Nanobody variants against an Odoribacteraceae amidase

The target was an N-acetylmuramoyl-L-alanine amidase from Odoribacteraceae, a type of enzyme that cleaves bacterial peptidoglycan. The site was a largely hydrophobic helical surface, together with a neighbouring strand and the C-terminal tail.

Target sequence: MDILNHRLVDCEAVHLTCSKNTRPLAPPDTIVLHYTAGSNGLASAHYLTRPDVTASAHYLTRPDVTASAHLVIDRKGDIIQLVPFNVEAWHAGKSFHLGRINLNRYSIGIELDNLGKLRREGERFIAECGKDVQPSDVFVDEANGQPTYWHRYTDEQLKTVVLVCLLLMDRYPIRYLLRHSDITPRKIDPGPAFPPELLELNR

Starting nanobody: EVQLVESGGGLVQPGGSLTLSCAASGFSIRNYLLAWYRQAPGKKRELVAYILPSGLDYYMKSVKGRFTISRDNAKNSVYLQMNSLRAEDTAVYYCAAYGMLIASAYWGQGTLVTVSS

Computed backbone of the complex, before any changes:
């Protein structure tokens, strides 16, 4: 895996051009992690019309959608690149980090295909979009005394996102790897199902 | 002083095996992503394998099934077991440690592996 002209090369990444994104991005210093369910419009437009793209990536390329990302990583760990790394994507929204606003201007946005927070109805676990999630794919977070339920990330997704982050850190002046929830108080992605050890600091 | 020191490189015949070691000093590897890179003459440095604090690992396609990365937090060390070695595995191998929230890396000096008849 390598980068040429701000695009992933020498890998199985699929390129799906997102022509609506045209503003130049200065060399990014931040990576922001998302799940696809964190974009409300994304979940409601979840249609699989192309055999080689996820519904999330297909939706984000629509010219009438005001959200986008640089990368989407599906549940098999396959990568879809929508926006070159020198072009601003619309992933961070209203955001704040270390005295800076609008983190789209400083960051690479990576979307992990994940249904996010689940509600429990008897033996069923249901995503916001209405999809059922199998109990074997449910992560239970008990940190606040009341259990909350979340769609689990796959090992292949986690392996791929780390690989991509290492490559980006080698090629760009990356200083921060952040959750969307770290920069936007109303956001909860990538949520407690994302392993905290991938974000741990050396003191 | 923070250091990563690789050892275990050398000359080996095709089909042979080597174990590379990387000893860390001046910091604990416990919460670091640990990686092995290699650089062959006239080529760019490439990621060979990494291992997370959790033990989740990754291998480049050409070494998967032949190489095994491991970590020993008690010995403050990371290892690369290289089996079924091929001439194309000839390179200088580097150990790296990453703190993921602040994108910084510590690098070793490298150890040469030569696979030749």
């Amino acid at each position: 895996m390598d980068i040429l002209n701000h695009r992933l090369v020498d890998c199985e990444a699929v390129h799906l051009t997102c022509s609506k994104n045209t503003r130049p991005l200065a060399p990014p210093d931040t990576i922001v992690l998302h799940y696809t369910a964190g974009s409300n419009g994304l979940a409601s437009a979840h249609y699989l019309t192309r055999p080689d793209v996820t519904a999330s990536a297909h939706y984000l390329t629509r010219p009438d959608v005001t959200a986008s990302a640089h990368l989407v990583i599906d549940r098999k760990g396959d990568i879809i690149q929508l926006v070159p790394f020198n072009v601003e994507a619309w992933h961070a929204g209203k955001s704040f980090h270390l005295g800076r606003i609008n983190l789209n201007r400083y960051s690479i946005g990576i979307e992990l295909d994940n249904l996010g927070k689940l509600r429990r109805e008897g033996e069923r676990f249901i995503a916001e979009c209405g999809k059922d999630v199998q109990p074997s794919d449910v992560f239970v977070d008990e940190a606040n005394g009341q259990p909350t339920y979340w769609h689990r990330y796959t090992d292949e997704q986690l392996k791929t996102v780390v690989l991509v982050c290492l490559l980006l850190m080698d090629r760009y002046p990356i200083r921060y790897l952040l959750r969307h929830s770290d920069i936007t108080p109303r956001k909860i992605d990538p949520g407690p199902a994302f392993p905290p050890e991938l974000l741990e600091l050396n003191r | 002083e923070v250091q990563l020191v690789e050892s275990g490189g050398g000359l080996v015949q095709p089909g042979g095996s080597l174990t590379l070691s990387c000893a860390a000093s001046g910091f604990s590897i416990r919460n670091y992503l640990l990686a092995w890179y290699r650089q062959a003459p006239g080529k760019k440095r490439e990621l060979v394998a990494y291992i997370l604090p959790s033990g989740l690992d990754y291998y480049m396609k050409s070494v998967k099934g032949r190489f095994t990365i491991s970590r020993d937090n008690a010995k403050n060390s990371v290892y690369l077991q290289m089996n079924s070695l091929r001439a194309e595995d000839t390179a200088v191998y580097y150990c790296a440690a990453y703190g993921m929230l602040i994108a910084s890396a510590y690098w070793g000096q490298g150890t040469l592996v030569t696979v030749s008849s």

All structures and all effects of edits were computational predictions, and none was measured. Numbering ran sequentially along each chain, without an antibody scheme.

At the start, the binder's CDR2 lay along the target helix running from Asp155 past Leu166, while framework residues Lys44 and Arg45 formed salt bridges with target Asp2 and Asp170. Each mutant was made from, and compared with, the best design up to that point, called the template.

Due to the edit of leucine 33 to phenylalanine in CDR1, the predicted interaction was severely undermined. The leucine had rested against target Leu166. The mutant could not be placed reliably on the target, so crowding by the larger ring was only a possible explanation.

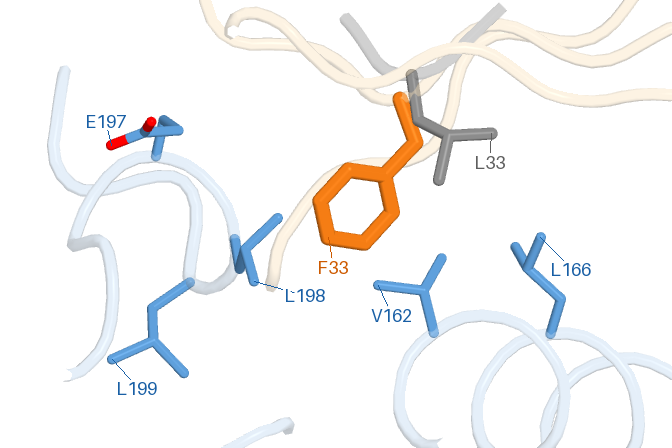
Binder leucine 33 (gray) to phenylalanine (orange), with target residues including Val162, Leu166 and Leu198 in blue. Dashes in these pictures mark polar contacts in a single prediction; the text follows the consensus of the predictions, so the two can differ.

When the edit was tyrosine 50 to glutamine in CDR2, binding was expected to be far poorer. The tyrosine had covered target Val162, Leu163 and Leu166 while hydrogen bonding to the Lys159 backbone. No dependable pose emerged for the mutant, but a flexible amide probably could not replace a ring on so greasy a surface.

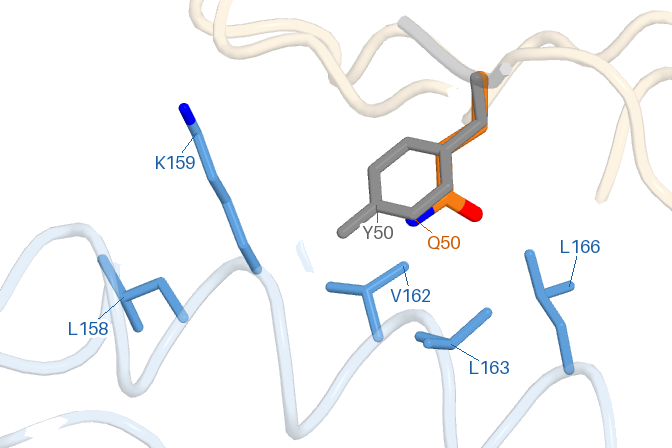
Binder tyrosine 50 to glutamine, with target Lys159, Val162, Leu163 and Leu166.

For the binder carrying tyrosine 50 to tryptophan, the modelled association was disfavored relative to the template. The indole lay against target Lys159 and Val162 but gave up the hydrogen bond, Leu163 and Leu166. New packing elsewhere did not compensate, suggesting that aromatic bulk did only part of the tyrosine's job.

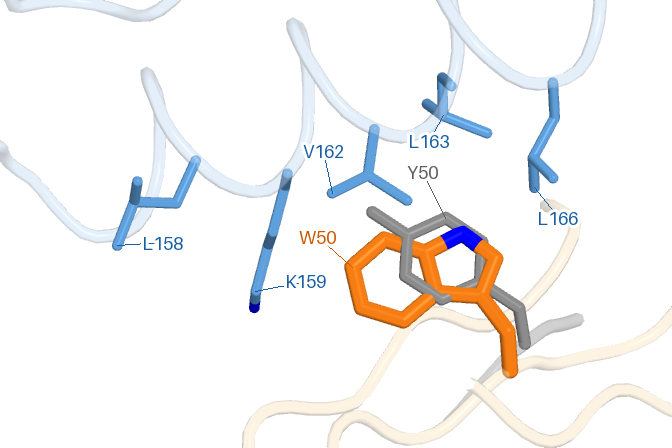
Binder tyrosine 50 to tryptophan, beside target Lys159, Val162 and Leu166.

Changing leucine 56 to lysine in CDR2 undermined the predicted interaction. The leucine had leaned on target Asp155 and Lys159. A positive charge might have been unwelcome beside Lys159, despite the nearby aspartate, but the mutant's placement was too uncertain to tell.

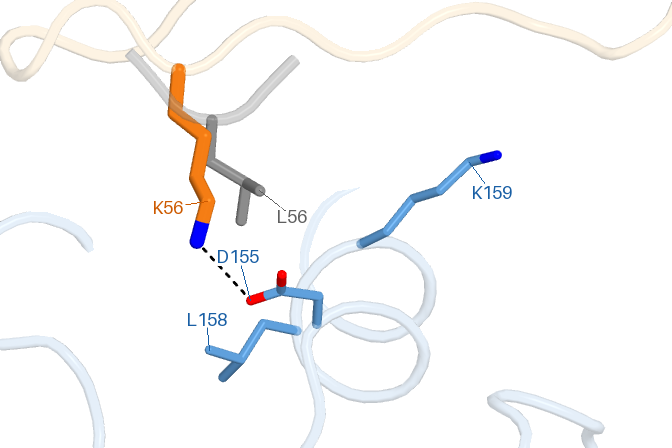
Binder leucine 56 to lysine, with target Asp155, Leu158 and Lys159.

With tyrosine 98 changed to isoleucine in CDR3, binding was predicted to be better, and this mutant became the template. Isoleucine kept the contact with target Leu166 and let go of Met169. Binder Tyr50 slipped off target Leu163, but binder Pro53 and Met100 both reached target Leu201. The smaller side chain may have let the loops settle toward the tail.

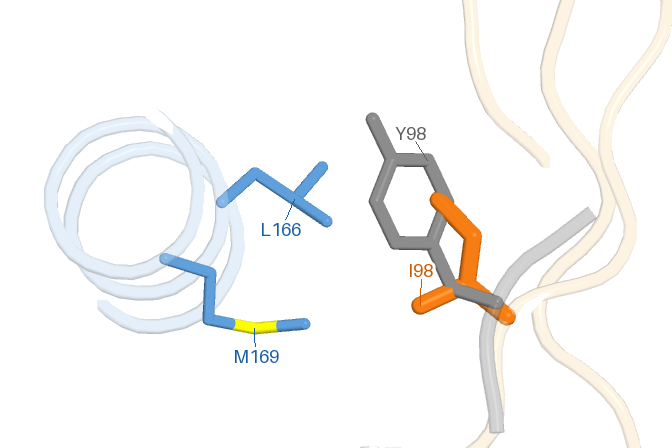
Binder tyrosine 98 to isoleucine, with target Leu166 and Met169.

For the mutant carrying isoleucine 102 to tryptophan in CDR3, the computed association was on par with the template, which was retained. Isoleucine had only grazed target Arg175, whereas tryptophan spread over Cys165, Leu166, Met169 and Leu177. Binder Met100 lost target Leu177, however, so the ring may have partly traded one hydrophobic contact for another.

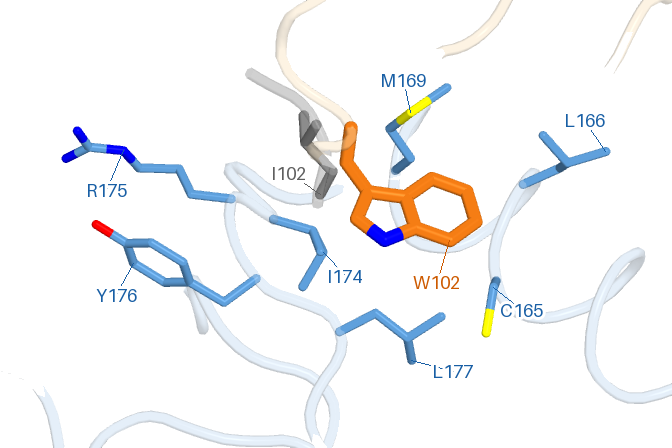
Binder isoleucine 102 to tryptophan, with target Cys165, Leu166, Met169 and Leu177.

Owing to the edit of leucine 101 to alanine in CDR3, the predicted interaction was greatly reinforced, and the edit was carried forward. Leucine had simply touched target Leu199. Alanine made main-chain hydrogen bonds with the backbone of target Leu177 and Leu201 and sat against Glu200 and Arg203, while the backbones of binder Asn31 and Ile102 bonded to target Asn202. The gain seemed to come from this main-chain pairing.

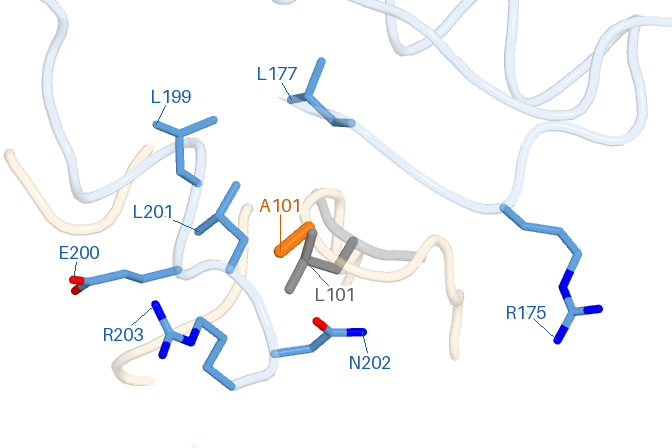
Binder leucine 101 to alanine, with target Leu177 and Leu199 through Arg203.

When serine 104 was changed to asparagine in CDR3, binding was expected to be poorer. The serine had hydrogen bonded to target Asn202, and the longer amide found no lasting partner. Binder Asn31 also lost its bond to that residue, and binder Pro53 and Met100 left target Leu201, consistent with a looser hold on the tail.

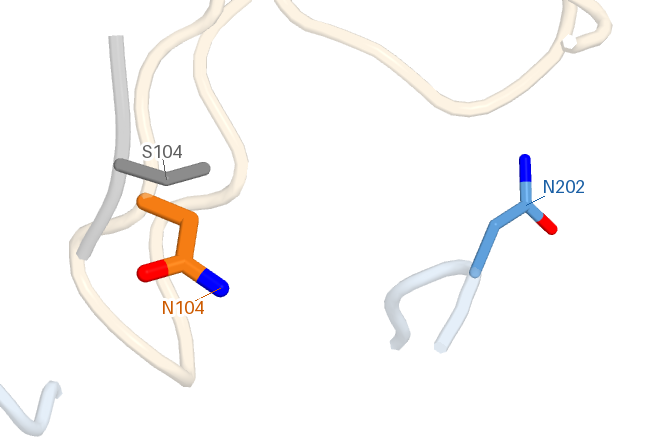
Binder serine 104 to asparagine, with target Asn202.

For the binder carrying tyrosine 50 to threonine, the modelled association was strongly disfavored. Of the tyrosine's partners, threonine retained only target Leu166, and the bond to the Lys159 backbone vanished. Binder Leu47 and Tyr58 picked up helix contacts, but binder Leu56 came away from target Asp155 and Lys159. Threonine offered a hydroxyl, apparently without the reach to use it.

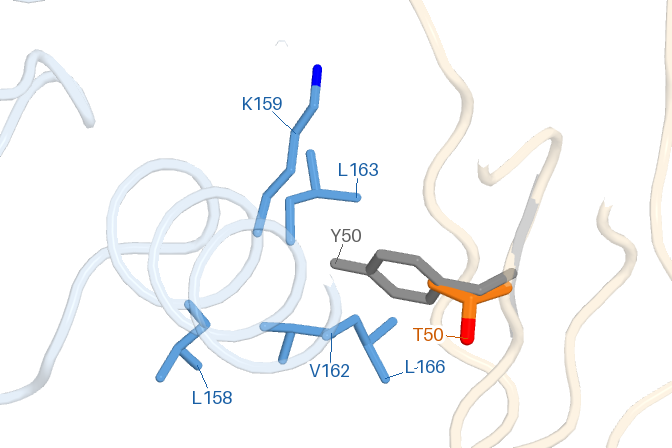
Binder tyrosine 50 to threonine, with target Lys159, Val162 and Leu166.

The edit of alanine 101 to phenylalanine left the predicted interaction essentially undisturbed, and alanine stayed. Phenylalanine still met target Glu200 and Arg203 and still paired through its backbone, now with target Leu199 and Leu201. Small size alone therefore could not explain alanine's advantage over leucine; backbone pairing was the likelier common factor.

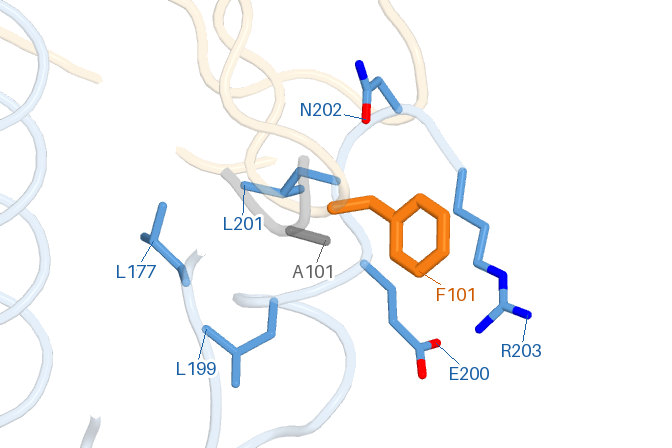
Binder alanine 101 to phenylalanine, with target Leu177 and Leu199 through Arg203.

With methionine 100 changed to asparagine in CDR3, binding was predicted to be far poorer. Methionine had nestled among target Cys165, Met169, Leu177 and Leu201, pairing its backbone with the last two. Asparagine engaged only target Leu199, and binder Ala101 lost its bond to target Leu177. The long nonpolar side chain probably anchored the loop in position for pairing.

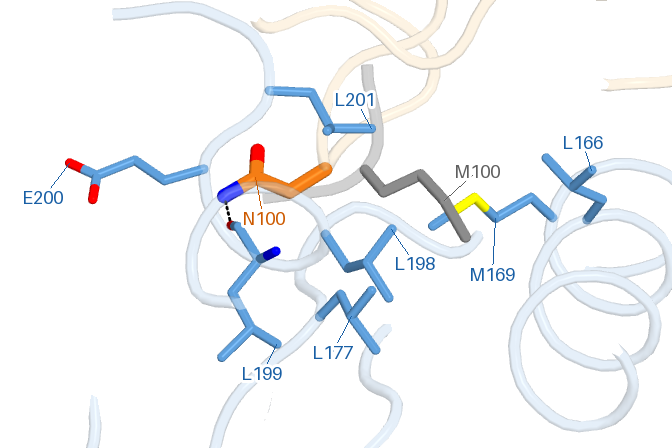
Binder methionine 100 to asparagine, with target Met169, Leu177, Leu199 and Leu201.

For the mutant carrying tyrosine 32 to isoleucine in CDR1, the computed association was level with the template, and the edit was not kept. Either side chain lay against target Asn202, so the ring seemed dispensable. Elsewhere, gains at target Val162 and Glu197 accompanied losses at Leu201 and Asn202.

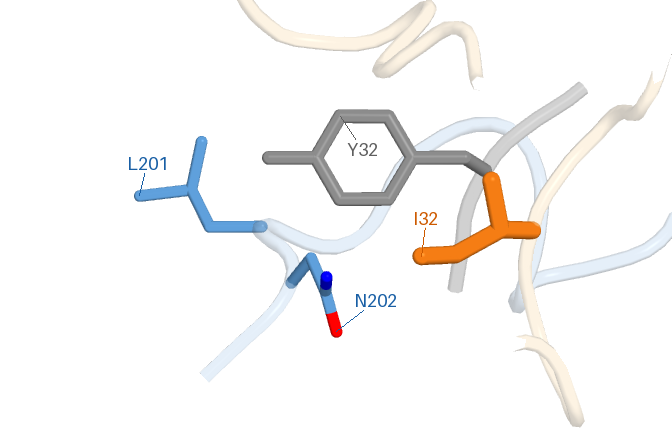
Binder tyrosine 32 to isoleucine, with target Leu201 and Asn202.

Due to the edit of tyrosine 58 to threonine in CDR2, the predicted interaction was weakened. The ring had covered target Leu163, whereas threonine merely brushed Lys159. Losing that hydrophobic cover presumably outweighed new packing by binder Leu47 and Ala103.

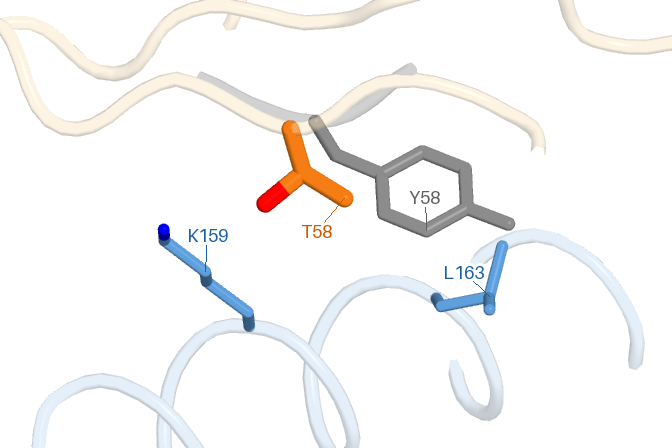
Binder tyrosine 58 to threonine, with target Lys159 and Leu163.

When leucine 56 was changed to tyrosine, binding was expected to be poorer. In this template the leucine fitted against target Asp155, Leu158 and Lys159, but tyrosine hardly reached even Lys159. Binder Tyr50 and Ala101 also lost hydrogen bonds to the target backbone, as though the bulkier ring had shifted the whole interface.

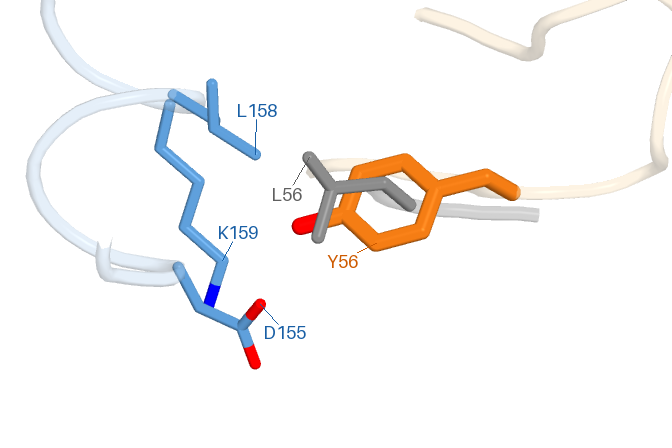
Binder leucine 56 to tyrosine, beside target Asp155, Leu158 and Lys159.

For the binder carrying glycine 99 to glutamine in CDR3, the modelled association was favored, and this mutant became the template. Glycine had only skimmed target Met169, Leu201 and Asn202. Glutamine lay against Asn202 and hydrogen bonded to its backbone, plausibly giving the tail a more direct tether. Binder Asn31 lost its backbone pairing there, binder Pro53 and Met100 exchanged target Leu201 for Glu197 and Val162 respectively, and binder Ile102 took up the vacated leucine.

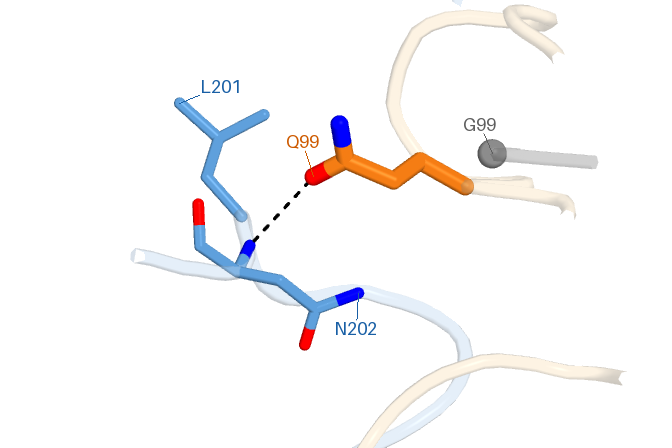
Binder glycine 99 to glutamine, with target Leu201 and Asn202.

Changing leucine 33 to alanine left the predicted interaction about the same, and leucine stayed. By now it made only glancing contact with target Val162 and Leu166, and alanine made none that persisted. The position seemed to tolerate trimming better than added bulk, although phenylalanine had been tried on an earlier template.

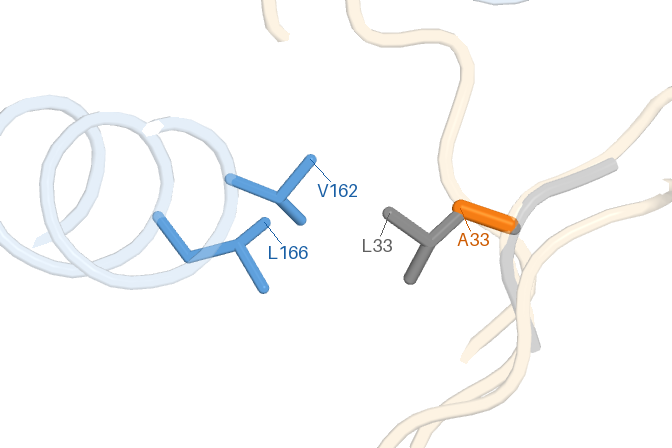
Binder leucine 33 to alanine, with target Val162 and Leu166.

With isoleucine 102 changed to valine, binding was predicted to be comparable, and the template stood. Both branched side chains rested on target Leu201 and no other contact changed, so the extra carbon appeared to add little.

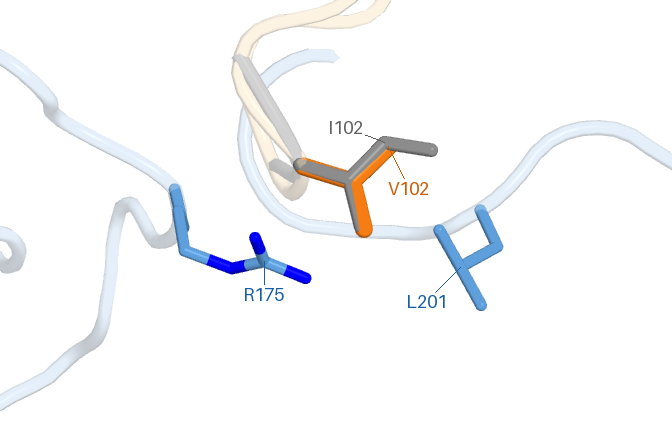
Binder isoleucine 102 to valine, with target Arg175 and Leu201.

For the mutant carrying tyrosine 32 to histidine, the computed association was on par with the template, and tyrosine was retained. Histidine kept the packing against target Asn202 and added a hydrogen bond, while binder Asn31 also closed in. The new bond may have done little more than replace one to water.

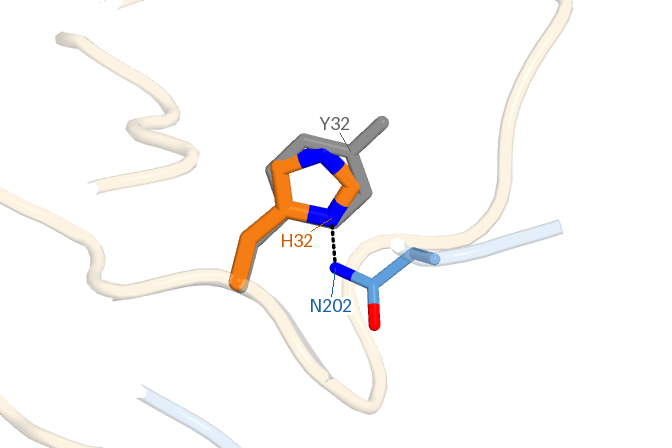
Binder tyrosine 32 to histidine, with target Asn202.

The best design overall combined tyrosine 98 to isoleucine, glycine 99 to glutamine and leucine 101 to alanine, all in CDR3. It was predicted to bind far better than the starting nanobody, with a confidently modelled interface.

Final nanobody: EVQLVESGGGLVQPGGSLTLSCAASGFSIRNYLLAWYRQAPGKKRELVAYILPSGLDYYMKSVKGRFTISRDNAKNSVYLQMNSLRAEDTAVYYCAAIQMAIASAYWGQGTLVTVSS

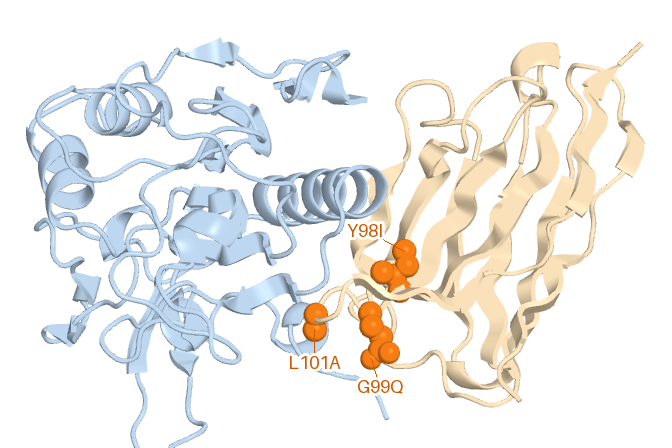
The final complex, with the target pale blue, the binder pale orange and the side chains that differ from the start as orange spheres.

Taken together, the predictions favored a binder that held the target's helix with CDR2 and its strand and tail with CDR3. In CDR2 they preferred tyrosine at 50 for both packing and a hydrogen bond, leucine at 56, and a tyrosine ring at 58 over target Leu163. In CDR3 they favored a compact hydrophobic residue at 98, methionine as a nonpolar anchor at 100, and a residue at 101 that allowed backbone pairing, as alanine and phenylalanine did. Glutamine at 99 and serine at 104 suited target Asn202, while binder positions 32 and 102 tolerated the replacements tried. The predictions argued against polar substitutes for binder Tyr50 or Met100 and against phenylalanine at 33 or leucine at 101 most strongly, and also against tryptophan at 50, lysine or tyrosine at 56, threonine at 58 and asparagine at 104.